# Side-chain swaps in an antibody Fv against small archaeal modifier protein 2

The target was small archaeal modifier protein 2 from Methanosarcinaceae, a ubiquitin-like protein. Its site combined strands carrying both charged and hydrophobic side chains with neighbouring loops.

Target sequence: MSKKVHVRIQAGALCGAMEEISEQTVEIGENLTYENLLDILGINDGTVIVLNEGNAVPLDGIISSDKLTVMRVVSGG

Starting Fv: VH: QVQLQQSGPEDVKPGASVKISCKASGYSSTSRNYWWNWVKQSPGKGLEWLAHILTDVGADYNPSLKSRATLTVDKSSSTVYLELRSLTSEDSSVYYCARDMDDPFDYAMAYWGQGTTVTVSS VL: DIVMTQTPSSLPVSLGDQASISCRSSQSLRVSENYNVLEWYLQKPGQSPKLLIYKASTRYSGVPDRFSGSGSGTDFTLKISRVEAEDLGIYYCFQRKQIPLTFGAGTKLELK

All structures and binding effects described here came from computation, with nothing measured. Numbering is sequential along each chain and follows no antibody scheme. Each variant was made from the template, the best design up to that point, and compared with it.

## CDR-L3 and target M18 and E19

The flag on light R96K was a predicted loss of affinity, and the template was kept. The arginine, in CDR-L3, had shared a backbone-to-backbone hydrogen bond with target M18. The lysine variant could not be placed reliably on the target. Lysine retains both the backbone and the positive charge, so the old contact did not explain the loss.

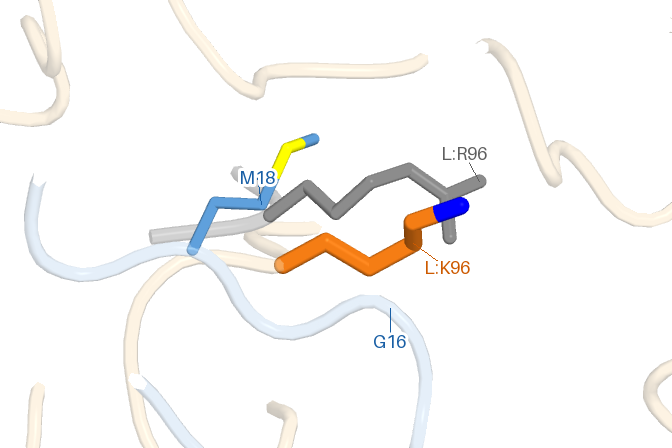
Light R96K beside target G16 and M18, with the old side chain gray, the new one orange and the target residues blue. Here and below, any dashes link polar atoms that lie close in one sampled model; a bond that most other predictions lack is treated as absent in the text.

Predicted binding after light K97R was reduced, and the swap was dropped. The lysine had rested against target E19, whereas the arginine variant gave no dependable pose. The broader guanidinium group may have fitted less well, even though its charge suited a nearby glutamate.

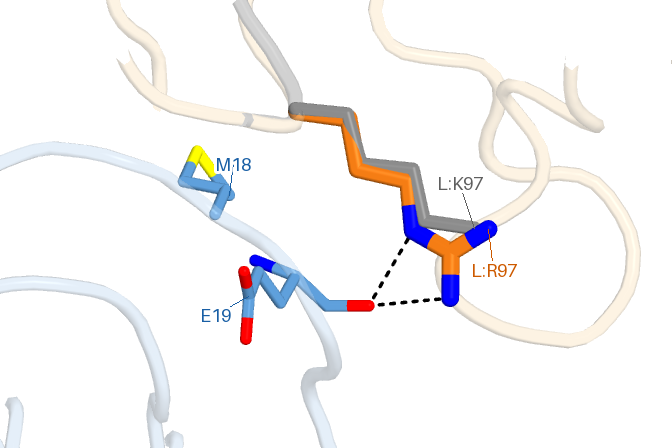
Light K97R with target M18 and E19.

## CDR-H1 and CDR-L1

Heavy N33T was annotated as making no real difference to predicted binding, so the template kept its asparagine. Both residues at this CDR-H1 position lay against target N55, hydrogen-bonded to it through their own backbone, and bonded to the backbone of target A56. Another small polar side chain could apparently do the same job.

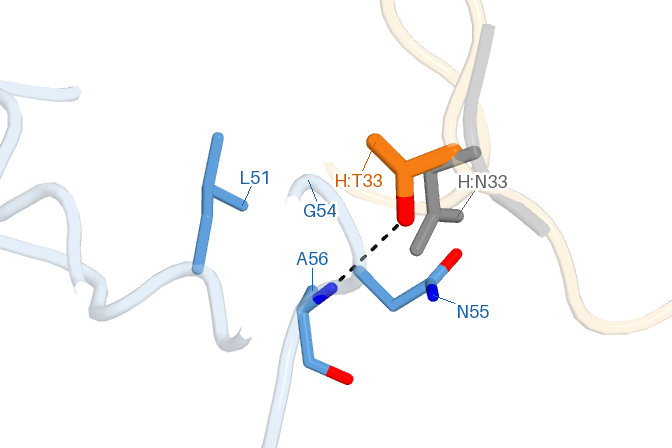
Heavy N33T with target L51, G54, N55 and A56.

The call for heavy N33H with light V31R was that predicted binding was far down, and neither swap was kept. Heavy N33 had engaged target N55 and A56. Light V31, in CDR-L1, had packed against target E19 and I21 and paired its backbone with that of I21. The variant had no trustworthy pose. Both replacements were larger and could have crowded these close contacts, but their effects could not be separated.

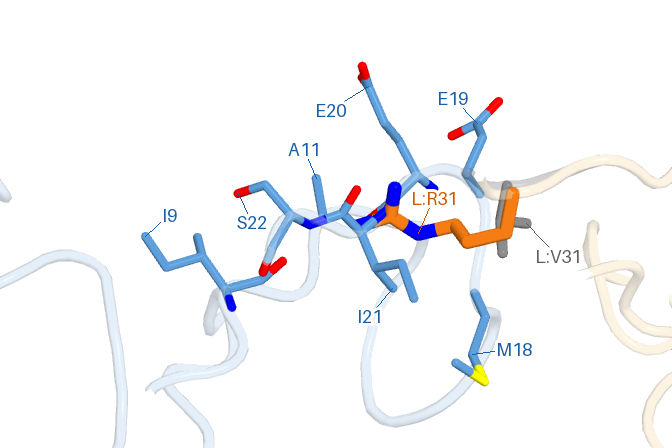
Light V31R, laid onto the earlier design's pose, near target M18, E19, E20 and I21.

Light Y35E was flagged for a predicted affinity gain and became the template. The CDR-L1 tyrosine had lain across target R8, M18 and I21. Glutamate exchanged that packing for a salt bridge with R8, which plausibly outweighed its closeness to the like-charged target E23. Elsewhere, heavy N33 gained a hydrogen bond to target N55, and heavy D56 settled against target A56 and bonded to its backbone. Light V37 lost contact with target M18.

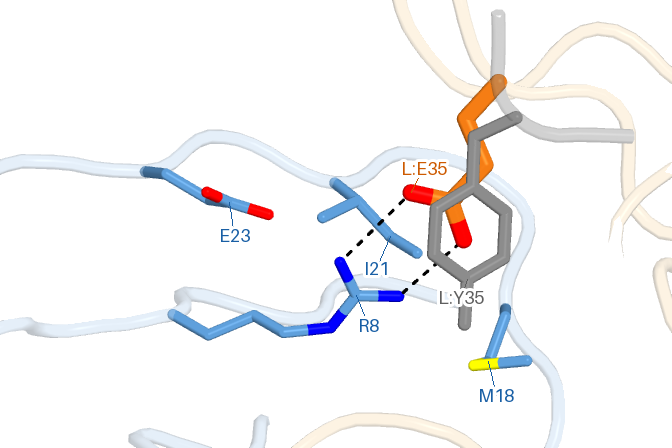
Light Y35E with target R8, M18, I21 and E23.

## CDR-H3 on the strands and CDR-H2 at the loops

After heavy T30S, T55S and F105W, modelled binding was reduced, and the template stood. Heavy positions 30 and 55 had no lasting target contact before or after. In CDR-H3, tryptophan preserved the phenylalanine's packing against target H6, R8, K67 and L68 and its backbone hydrogen bond to R8. It also added bonds to target T69 and the L68 backbone. However, heavy R32 lost its salt bridge with target E53, and heavy S31 its backbone bond to target N55. The larger ring may have shifted the Fv, though no swap was isolated.

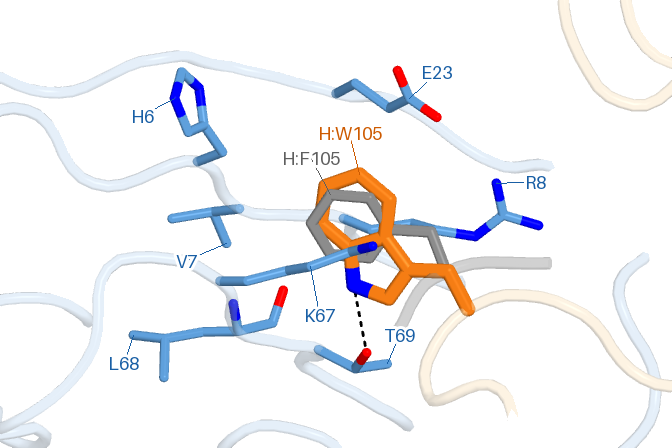
Heavy F105W among target H6, R8, K67, L68 and T69.

The annotation for heavy F105I with light I99L was much weaker predicted binding, and both were discarded. Heavy F105 had covered the target strands, while light I99 had touched target L14. No reliable pose emerged. A branched isoleucine may have been a poor substitute for the flat aromatic ring, but the light-chain swap could also have contributed.

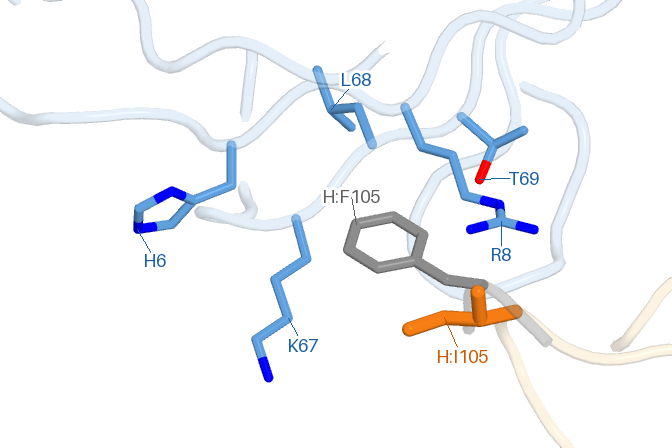
Heavy F105I with target H6, R8, K67, L68 and T69.

For heavy D106F with light R96N, the call was a steep fall in computed binding, leaving the template unchanged. Heavy D106, salt-bridged to target R8 in the starting design, had no steady contact in this template. Phenylalanine there packed against R8, while the shorter asparagine at light 96 only grazed target M18, where arginine had packed. The links from heavy R32 to target E53 and heavy S31 to target N55 disappeared again. These losses may have outweighed the new aromatic contact.

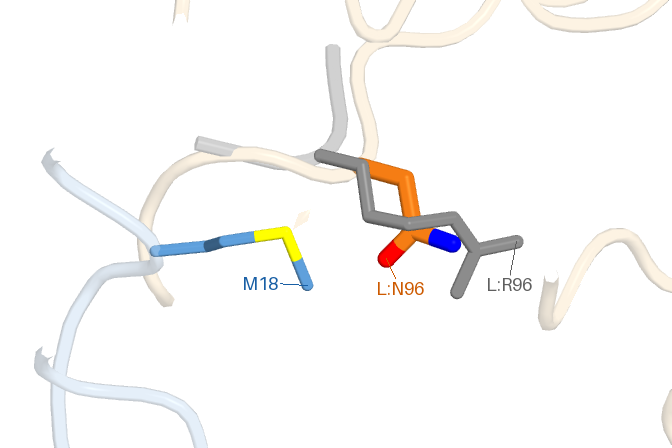
Light R96N beside target M18.

Heavy D56A with heavy A59V drew a flag for predicted affinity loss and was not carried forward. In CDR-H2, the aspartate had packed against target A56 and hydrogen-bonded to its backbone, whereas alanine merely brushed that loop. Heavy position 59 stayed at the fringe of target C15 with either side chain. Removal of the aspartate's hydrogen bond was a likely cause, although it was not tested alone.

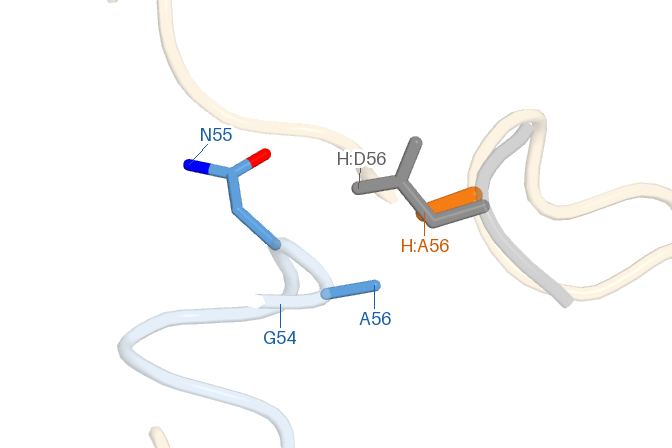
Heavy D56A with target G54, N55 and A56.

Predicted binding after heavy F105Y alone was greatly reduced, so phenylalanine stayed. Tyrosine retained the backbone bond to target R8 and the packing against R8 and K67, but lost contact with target H6 and L68. Heavy R32 also parted from target E53. The added hydroxyl seemed hard to accommodate where the plain ring had sat. Together with the tryptophan and isoleucine variants, this suggested a position sensitive to both shape and polarity.

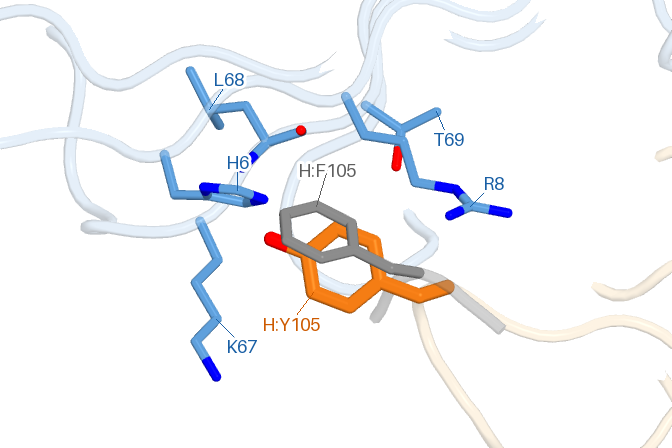
Heavy F105Y with target H6, R8, K67, L68 and T69.

Heavy Y107E, light E35M and light A56G together were annotated as improving predicted binding, and all entered the template. Heavy Y107 had hydrogen-bonded to target Q10 and packed against Q10 and M18. Glutamate kept the M18 contact and formed a salt bridge with target R8. Meanwhile, light position 35 gave up its own bridge to R8, and the methionine packed against target I21 without putting a negative charge near target E23. Light position 56, in CDR-L2, made no steady contact either way.

Moving the acid to CDR-H3 may have satisfied target R8 while freeing CDR-L1 for hydrophobic packing, though no single swap could be credited. Heavy D103 also gained a salt bridge with target K67 and light V37 regained target M18, while light K55 came near the like-charged R8.

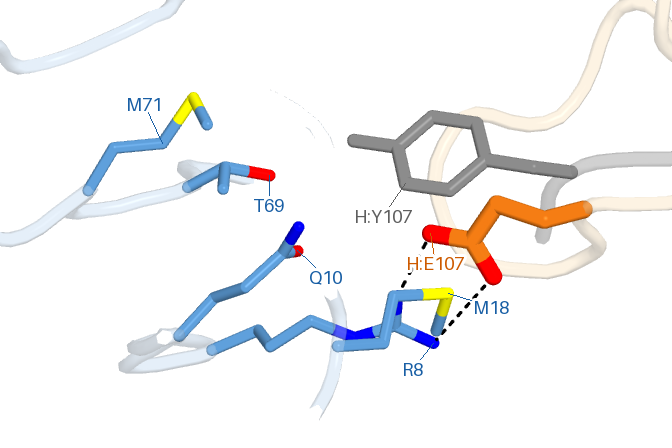
Heavy Y107E with target R8, Q10, M18, T69 and M71.

## The patch around target L51 and E53, and the interface rim

The call on heavy R32A, heavy L54F and light S32G was that expected binding was sharply down, and the set was dropped. Heavy R32 had formed a salt bridge with target E53, heavy L54 had skimmed target L51 and G54, and light S32 had rested on target I21. The variant could not be positioned with confidence. Alanine removed a charge, glycine removed a side chain and phenylalanine added bulk, any of which could have mattered.

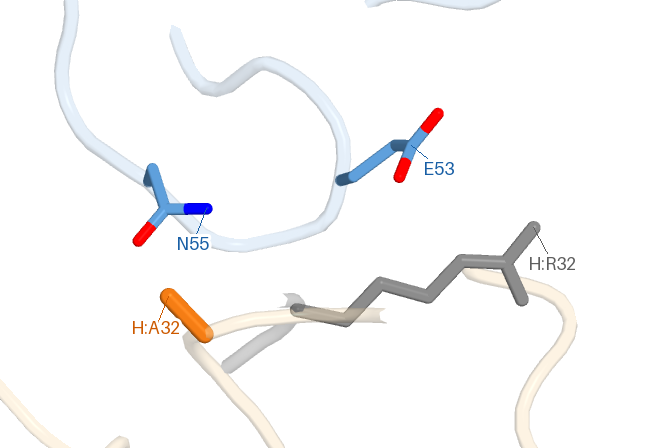
Heavy R32A, laid onto the earlier design's pose, with target E53 and N55.

Heavy V57I with heavy P104E was flagged as leaving predicted affinity about the same, and the template was retained. Valine had contacted target C15, L51 and M71, whereas isoleucine kept only L51. Proline had scarcely reached target R8, while glutamate hydrogen-bonded to target T69 and the backbone of target E53. The new polar contacts may have offset the lost packing, or both swaps may have mattered little.

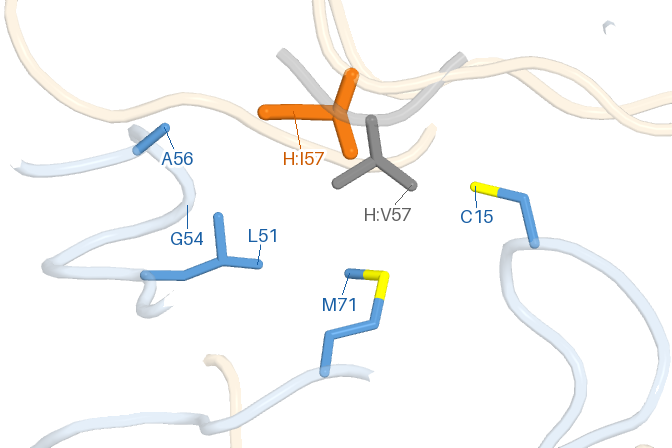
Heavy V57I with target C15, L51, G54, A56 and M71.

After heavy A108G with light R30L, predicted binding improved, and this variant became the template. Neither position held a steady target contact before or after. The only new contact was between heavy F105 and target V7. Glycine might have let CDR-H3 seat that ring more fully, but the swaps were not separated, and direct contacts did not explain the gain.

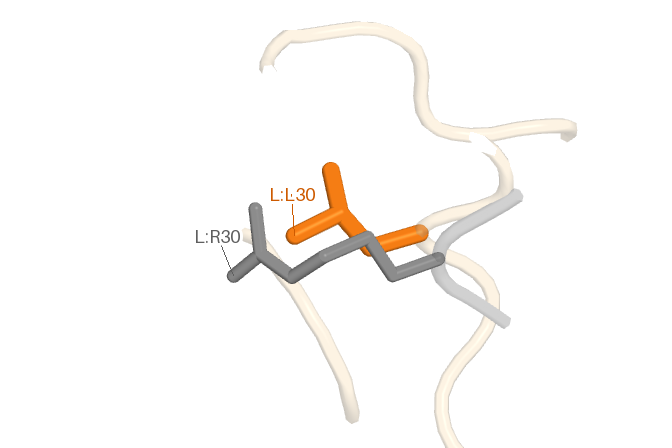
Light R30L, with no target residue close enough to be drawn.

The annotation for heavy R32K, W35L and V57K was far poorer predicted binding, and none was adopted. In the template, heavy R32 had paired with target E53, heavy W35 had lain against target G16, and heavy V57 had packed against target L51 and M71. The variant yielded no convincing pose. A charged lysine beside that hydrophobic pair was one plausible cause. Losing the broad tryptophan ring or altering the salt bridge could also have contributed.

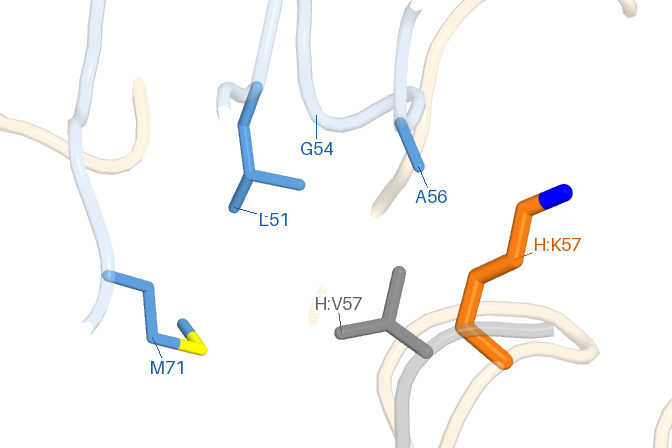
Heavy V57K, laid onto the earlier design's pose, with target L51, G54, A56 and M71.

The call for heavy L54V was a large drop in predicted binding, so leucine stayed. It had only lightly touched target L51 and G54, and valine kept just the faint G54 contact. Heavy N33 lost its backbone-to-backbone hydrogen bond with target E53. The direct contacts seemed too slight to explain so large an effect, and leucine may instead have supported the neighbouring CDR-H1 loop.

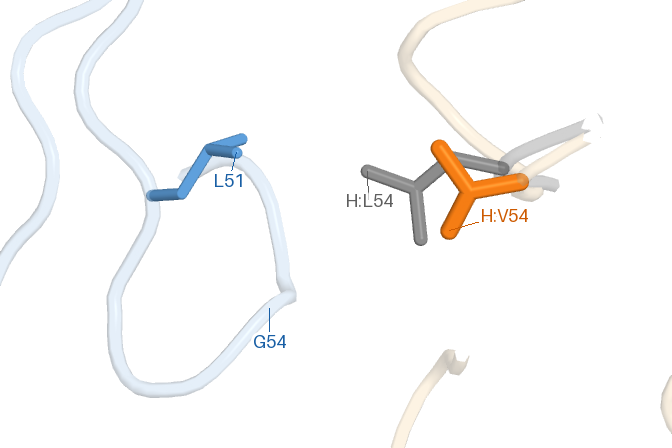
Heavy L54V with target L51 and G54.

## The whole interface

The best design overall carried heavy Y107E and A108G with light R30L, Y35M (by way of glutamate) and A56G. It was predicted to bind far better than the starting Fv, with moderate confidence in the modelled interface.

Final Fv: VH: QVQLQQSGPEDVKPGASVKISCKASGYSSTSRNYWWNWVKQSPGKGLEWLAHILTDVGADYNPSLKSRATLTVDKSSSTVYLELRSLTSEDSSVYYCARDMDDPFDEGMAYWGQGTTVTVSS VL: DIVMTQTPSSLPVSLGDQASISCRSSQSLLVSENMNVLEWYLQKPGQSPKLLIYKGSTRYSGVPDRFSGSGSGTDFTLKISRVEAEDLGIYYCFQRKQIPLTFGAGTKLELK

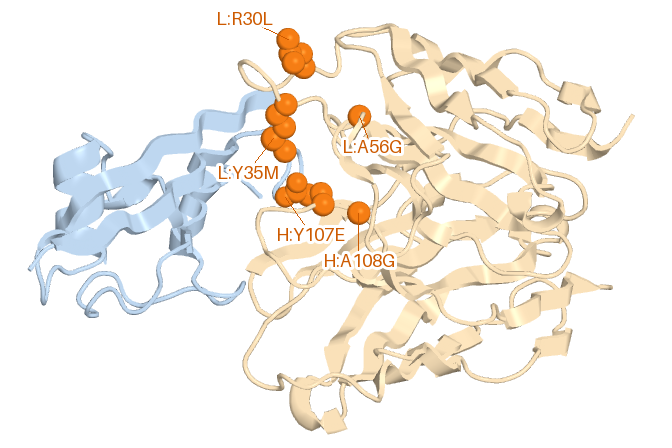
The final complex, with the target pale blue, the binder pale orange and the side chains that differ from the start shown as orange spheres.

On the strands, the predictions favored phenylalanine at heavy 105, lying across target H6, V7, R8, K67 and L68. They also favored an acidic partner for target R8, supplied by heavy E107, with heavy D103 facing target K67. Hydrophobic light V31, M35 and V37 covered the stretch from target M18 to I21, alongside the long side chains of light R96 and K97. Around target L51 to N55, the preferred arrangement had arginine at heavy 32, a small polar residue at heavy 33, leucine at heavy 54 and a hydrophobic residue at heavy 57.

The clearest swaps to avoid, each predicted to weaken binding on its own, were heavy F105Y, heavy L54V, light R96K and light K97R, all of which looked conservative. Less certainly, because the swaps came in groups, the predictions disfavored extra bulk at heavy 33 or light 31, a positive charge at heavy 57 and removal of heavy D56.